The target is a bacterial non-canonical purine NTP pyrophosphatase, an enzyme that clears abnormal purine nucleotides from the cell. The site is a largely helical patch of its surface, bordered by loops, and the binder is a 66-residue minibinder.

Target sequence: MKITYVTGNKFKVYTAEKYLNPLGFTIDSIKLDIPEIQADSIEDISVYSANIASKELNKAVLVNDSGLIIPALGDFPGPYSKYVEKTIKEDGILQLMQNQKNRDAYFLEVLVYKELDKEPKVFKSLTKGSISKNKKGTDGWSYDFIFIPEGSDKTLAEYTEDERYKFFDDEAYIKLADYIKKNQ

Starting binder: MPEEEAKKLKKFIDQAMRDFFKEHGEGRTLEELKKEPEWQFIMDLYKRFGLKVTDEEIEFLFEEVQ

A model of the two together, with the target as the first chain:
Amino acid sequence: MKITYVTGNKFKVYTAEKYLNPLGFTIDSIKLDIPEIQADSIEDISVYSANIASKELNKAVLVNDSGLIIPALGDFPGPYSKYVEKTIKEDGILQLMQNQKNRDAYFLEVLVYKELDKEPKVFKSLTKGSISKNKKGTDGWSYDFIFIPEGSDKTLAEYTEDERYKFFDDEAYIKLADYIKKNQ
Amino acid sequence: MPEEEAKKLKKFIDQAMRDFFKEHGEGRTLEELKKEPEWQFIMDLYKRFGLKVTDEEIEFLFEEVQ
């Protein structure tokens, strides 16, 4: 079975293939220039993108957005995660966290599968962790250098890509696969 | 927010503004750049964290990267 994945990010394609290929899916990636929006949640951003992409391609599509959620900062950056990455970056997050006792943080991954004549289906995965006191590690991007996953004393960037996947569950991908198989 | 932390954070946000002007500013006026979504987000960062930035400071940052 084939999934049209609307992304220009090769790492997102690799991740989707890693979880979905064993479940009987092939990924066909397509890059579209969809206007970015700001919204109250990562889910709302993803649903907007899925609706536009499905309409433009005239078929079912998968989209994905993720973000870092820090309760001590009122869930900031949350839906602003990409703008923070482009502006103040992880160093700015560390500055904001300098005197915070509660360092809890979550990565939220949102998958949206949009079929032309159906309501979008949303699948979520939430990875618990904390914000480190300093940047650490050499392999990763942006928030990987400051996020310590639950069950570890190291940042994601202190692991290789192959080592990091154990901290993220595949539940969202399993549910997506089940939904597509059930509704063929 | 303690004054020392506020000064450090303002430096980070000022640098984000410089980087925005460098990336988007070639051949454009400040008024044109104020229409970009990144402009509004950076201005909202100042506001979100209680930091003041003046029009004169923004003009200086813009001229600095010319």

The target's helices supply Y83, V84, K86, T87, I88, D91, G92, Q95, L96 and Q98 to the site, and its loops add F76, Y80 and N99. The starting binder meets this surface with E5, K8, L9, F12 and A16 of helix 1, and E38, F41, I42, L45, R48 and F49 of helix 3.

All structures and binding effects here are computed, not measured. Each mutant is made from and compared with the baseline, the best design so far.

## Mutant 1: A16I

The predicted effect of A16I on affinity is detrimental. The binder's A16, in helix 1, rests against target T87, and with isoleucine there the complex cannot be modelled reliably. A larger, branched side chain may not fit where a methyl group does. The starting design remains the baseline.

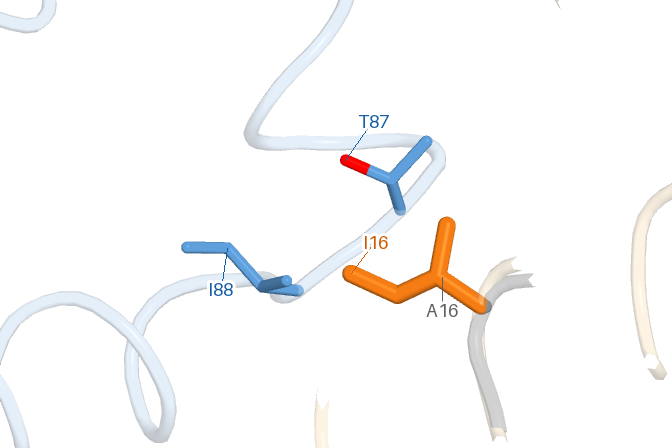
A16I laid onto the baseline's pose, with the old side chain gray, the new one orange, and target T87 and I88 blue. Dashes in these pictures mark polar contacts in a single prediction; only those that persist from model to model count as bonds in the text.

## Mutant 2: F41W and L45Y

F41W and L45Y in the binder are together expected to lower affinity. In helix 3, F41 nestles among target Y80, Y83, V84 and T87, while L45 touches target F76. The mutant has no dependable placement. Added bulk may crowd this hydrophobic patch, though neither change can be blamed individually. Both are dropped.

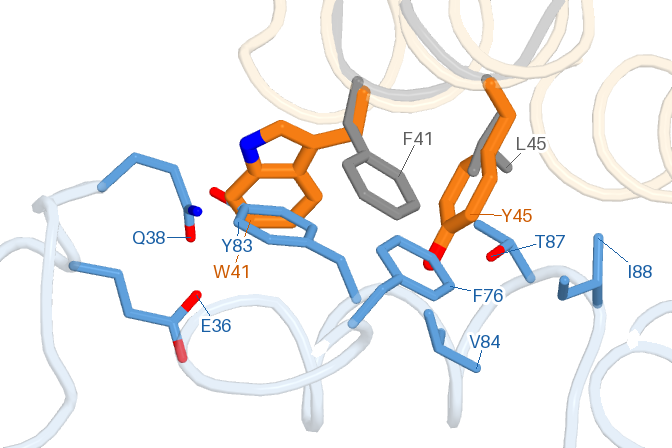
F41W and L45Y overlaid on the baseline's pose, with target residues including F76, Y83, V84, T87 and I88.

## Mutant 3: E5Q and F12H

With E5Q and F12H, predicted binding goes down. In helix 1, E5 touches target Q98 and hydrogen-bonds to target N99, while F12 lies against target D91 and Q95. The mutant's contacts are too uncertain to read. Histidine's more polar ring may pack less well, but the pair does not separate the two effects. The baseline stands.

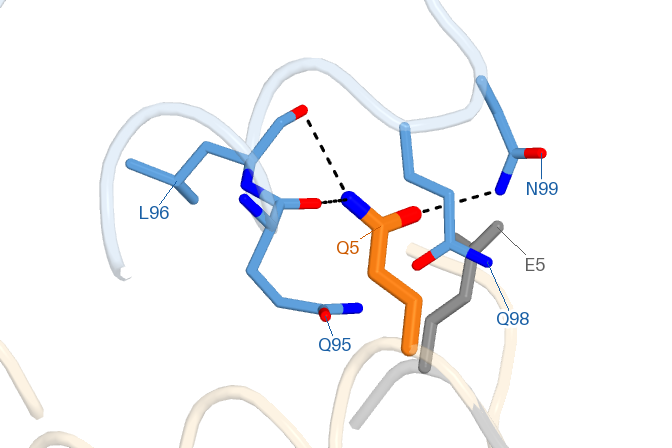
The E5Q change beside target Q95, L96, Q98 and N99.

## Mutant 4: I42K

If I42K is made, binding is predicted to be poorer. The binder's I42, in helix 3, leans on target T87, and the lysine version settles into no clear binding arrangement. Partly burying a charge in place of a hydrophobic side chain is a plausible cost. I42 stays.

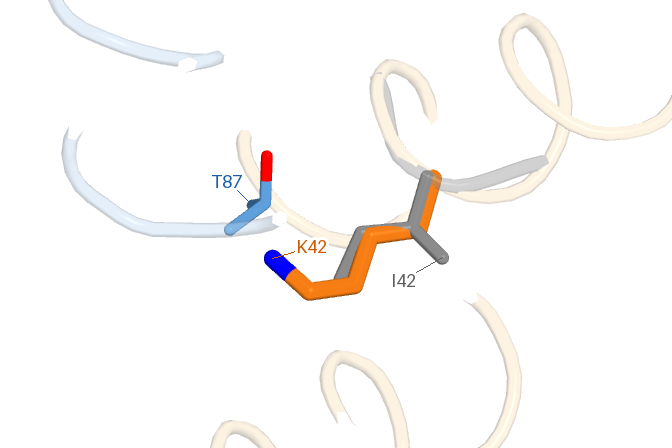
I42K superimposed on the baseline's pose, next to target T87.

## Mutant 5: E5M

Scoring E5M suggests poorer binding in the modelled complex. Methionine cannot reproduce the hydrogen bond from the binder's E5 to target N99, and the mutant's position on the target is uncertain. This edge of the site probably prefers a polar partner, and the change is set aside.

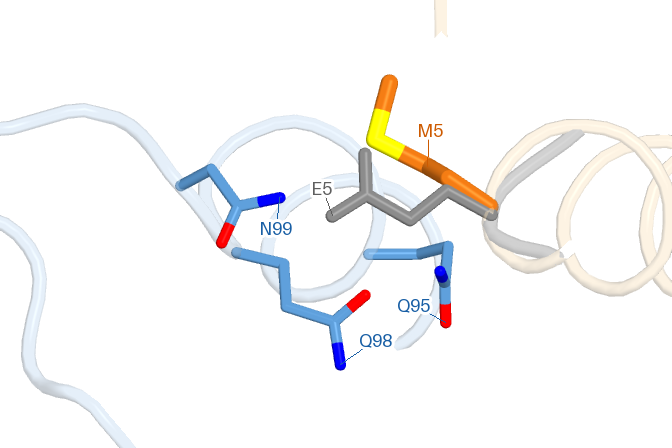
E5M laid onto the baseline's pose, near target Q95, Q98 and N99.

## Mutant 6: E5Q and K8N

The computed effect of E5Q with K8N on affinity is strongly beneficial. The binder's Q5 gives up the contact with target Q98, keeps the hydrogen bond to N99 and adds bonds to the backbone of Q95 and L96. A turn along helix 1, N8 touches target Q95 as K8 did. Binder F12 also gains contact with target G92, and binder E38 with target T87.

Unlike glutamate, glutamine can donate hydrogen bonds to backbone carbonyls, which may explain part of the gain. Yet E5Q fares poorly alongside F12H, and neither change here is tested alone, so the credit belongs to the pair. This mutant becomes the baseline.

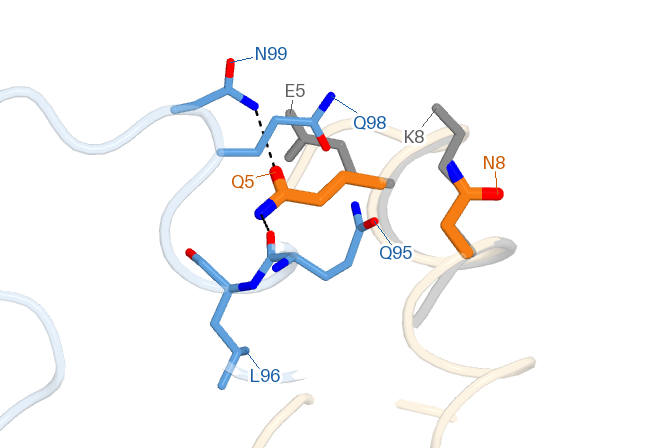
E5Q and K8N with target Q95, L96, Q98 and N99.

## Mutant 7: R48L

R48L in the binder is expected to lower affinity sharply. Both side chains reach target F76 from helix 3. Elsewhere, binder Q5 gains packing against target Q95, but binder L9 loses it, and binder E38 parts from target T87. Arginine's long chain and flat, charged tip may suit the aromatic ring better, though the contacts hardly explain so large a drop. R48 is retained.

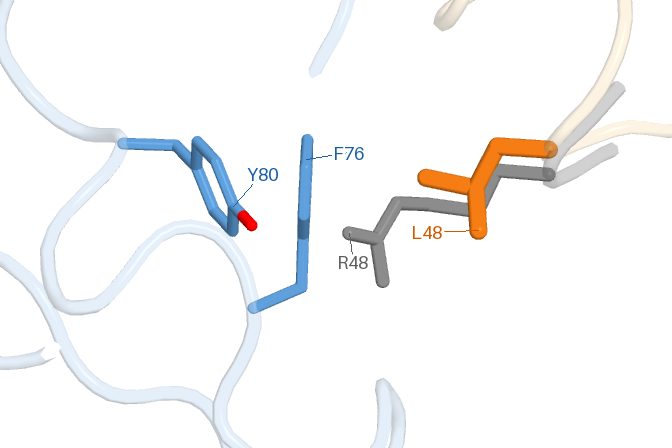
R48L beside target F76 and Y80.

## Mutant 8: W39Y

With W39Y, predicted binding goes up. Neither tryptophan nor tyrosine at this helix 3 position makes lasting contact with the target, so the contacts do not explain the result. The smaller ring may help the binder's own helices settle together. Y39 joins Q5 and N8 in the baseline.

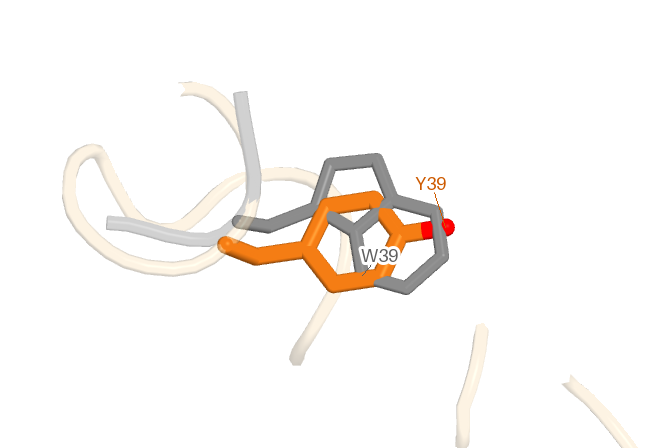
W39Y, with no target residue close enough to be drawn.

## Mutant 9: F12I

If F12I is made, binding is expected to be better. In the current baseline, F12 of helix 1 lies against target D91 and Q95. Isoleucine keeps Q95 and exchanges D91 for I88 and G92, while binder L45 also reaches target I88. A compact aliphatic side chain seems to fit the space over the glycine, close to a hydrophobic partner. I12 is carried forward.

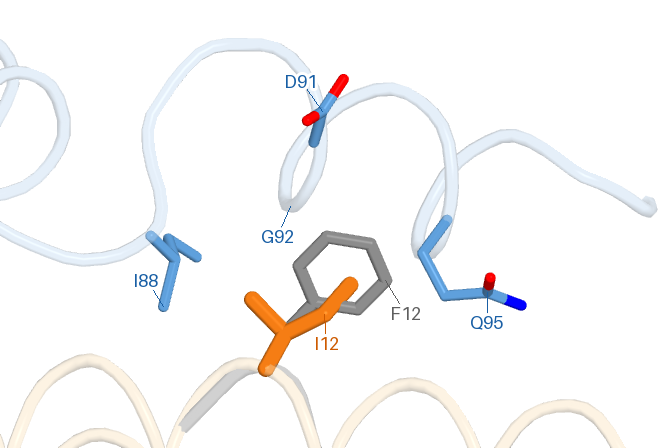
F12I among target I88, D91, G92 and Q95.

## Mutant 10: E38L

Scoring E38L suggests little change in predicted binding. In helix 3, E38 now touches target T87, and leucine keeps that contact while adding target Y83. The position may be too exposed for extra hydrophobic contact to pay off. The baseline keeps E38.

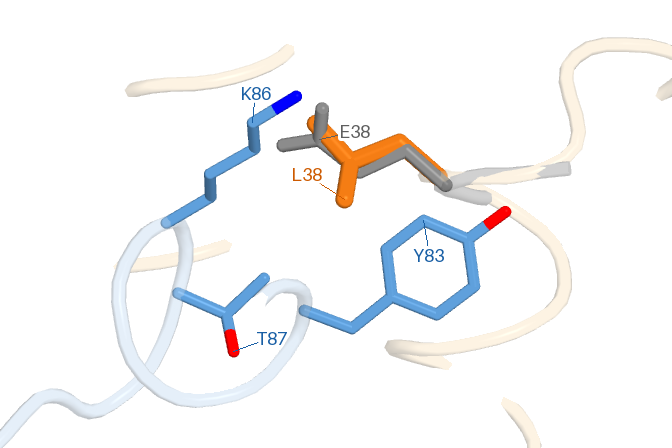
E38L near target Y83, K86 and T87.

## Mutant 11: P37W

No appreciable effect on affinity is expected from P37W. The binder's P37, in helix 3, only grazes target Y83, whereas tryptophan lies against it. Binder E38 also meets target K86 and forms a salt bridge with it. Exposed salt bridges often contribute little because water competes for the charges, which may be part of the explanation. The change is not kept.

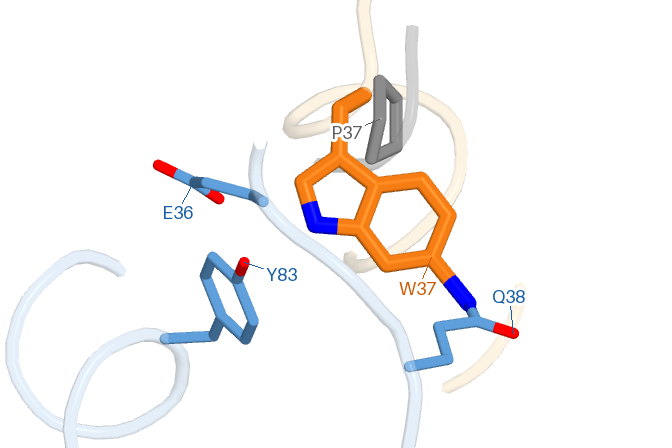
P37W with target E36, Q38 and Y83.

## Mutant 12: L9M

L9M in the binder is expected to leave affinity about intact. From helix 1, methionine preserves leucine's contacts with target Q95 and L96 and extends to I88, but binder L45 loses its own contact with that isoleucine. One hydrophobic contact appears to replace another, and L9 stays.

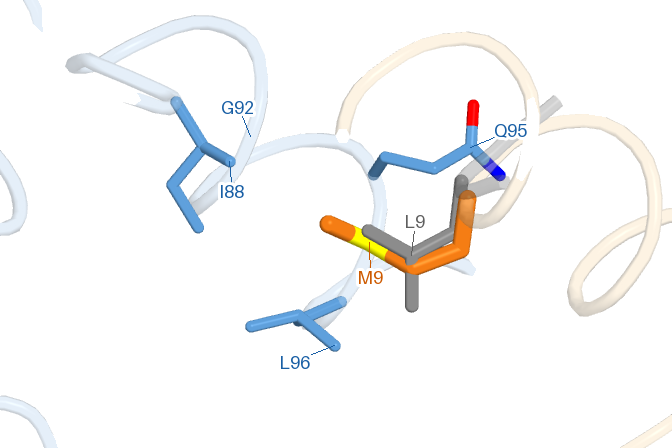
L9M beside target I88, G92, Q95 and L96.

## Mutant 13: L9Y and A16M

With L9Y and A16M, predicted binding falls steeply. In the baseline's helix 1, L9 sits against target Q95 and L96, and A16 against target T87. Enlarging both leaves no trustworthy model of the complex. Crowding would agree with the A16I result, but either change could be responsible, and both are discarded.

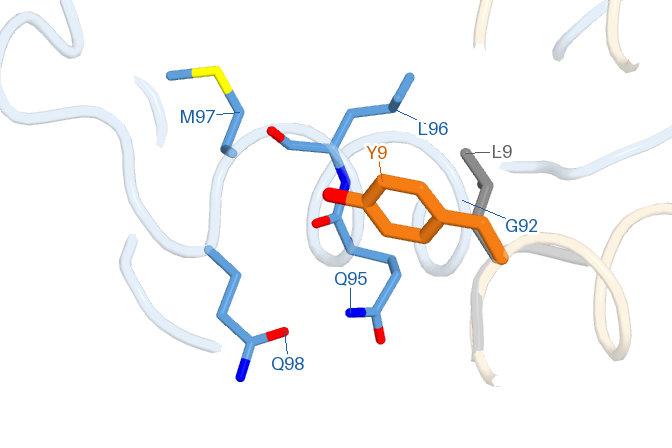
The L9Y change overlaid on the baseline's pose, with target G92, Q95, L96, M97 and Q98.

## Mutant 14: F41K

If F41K is made, binding is predicted to be much poorer. The ring of binder F41 spans target Y80, Y83, V84 and T87, and with lysine in its place the binder cannot be positioned with confidence. Together with the mutant containing F41W, this suggests a pocket suited to a nonpolar side chain of about phenylalanine's size. F41 remains.

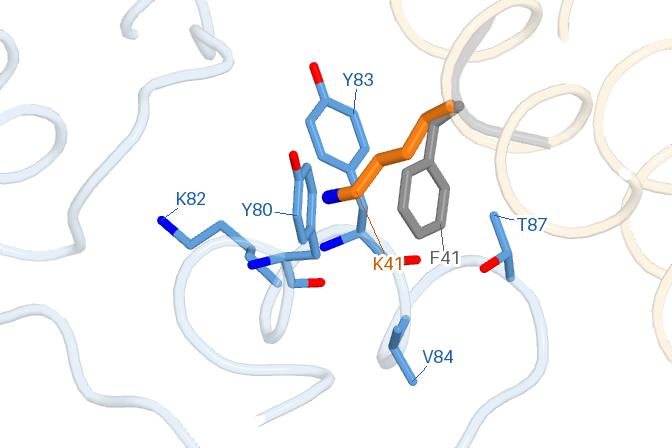
F41K laid onto the baseline's pose, among target Y80, K82, Y83, V84 and T87.

## Mutant 15: Q5Y

Scoring Q5Y points to far weaker predicted binding. The binder's Q5 hydrogen-bonds to target N99 and to the backbone of Q95 and L96. Tyrosine rests against Q95 and L96 and keeps the backbone bond to L96, but loses the bonds to Q95 and N99. As with E5M, a less polar side chain seems unable to make up for missing hydrogen bonds. Q5 is kept.

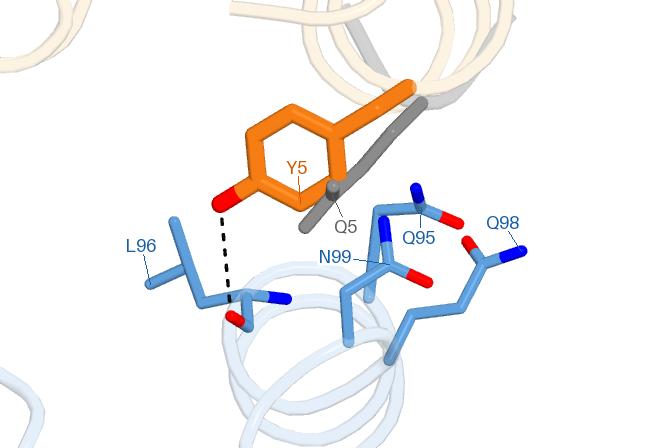
Q5Y next to target Q95, L96, Q98 and N99.

## Mutant 16: D44L

Essentially no effect on affinity is expected from D44L. In helix 3, D44 has no consistent partner on the target. Leucine reaches target Y80, and binder P37 settles against target Y83. These contacts may be too peripheral to matter, and the baseline is unchanged.

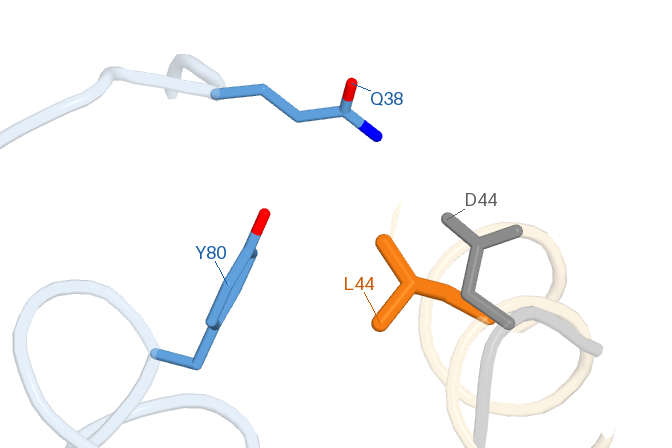
D44L near target Q38 and Y80.

## The best design and what the target favors

The best design is mutant 9, which carries E5Q, K8N, F12I and W39Y. It is predicted to bind far better than the starting design, and its interface is modelled with confidence.

Final binder: MPEEQAKNLKKIIDQAMRDFFKEHGEGRTLEELKKEPEYQFIMDLYKRFGLKVTDEEIEFLFEEVQ

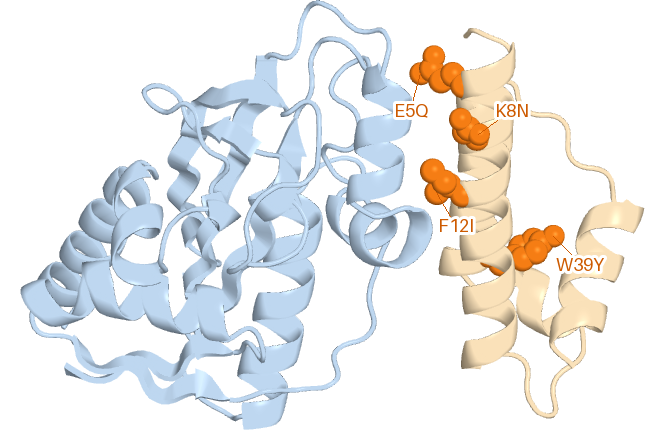
The whole final complex, with the target pale blue, the binder pale orange, and the side chains changed by E5Q, K8N, F12I and W39Y as orange spheres.

On binder helix 1, the predictions favor glutamine at position 5, hydrogen-bonded to target N99 and the backbone of Q95 and L96, in combination with asparagine at 8. They then favor modest nonpolar side chains: leucine or methionine at 9, isoleucine at 12 against target I88 and G92, and alanine at 16 against target T87.

On helix 3, they favor phenylalanine at 41 among target Y80, Y83, V84 and T87, isoleucine at 42, and arginine at 48 against target F76. Binder L45 and F49 also cover F76, though L45 is never varied alone and F49 is never varied at all. Tyrosine is preferred to tryptophan at 39, even without a steady target contact.

The predictions argue against lysine at binder positions 41 and 42, leucine at 48, methionine or tyrosine at 5, and added bulk at 16. Larger rings at 9, 41 and 45 and histidine at 12 are suspect, although they appear only in paired changes. Extra hydrophobic contact from 37, 38 or 44 brings no expected gain, so this target appears to reward close fit and well-placed hydrogen bonds more than a wider interface.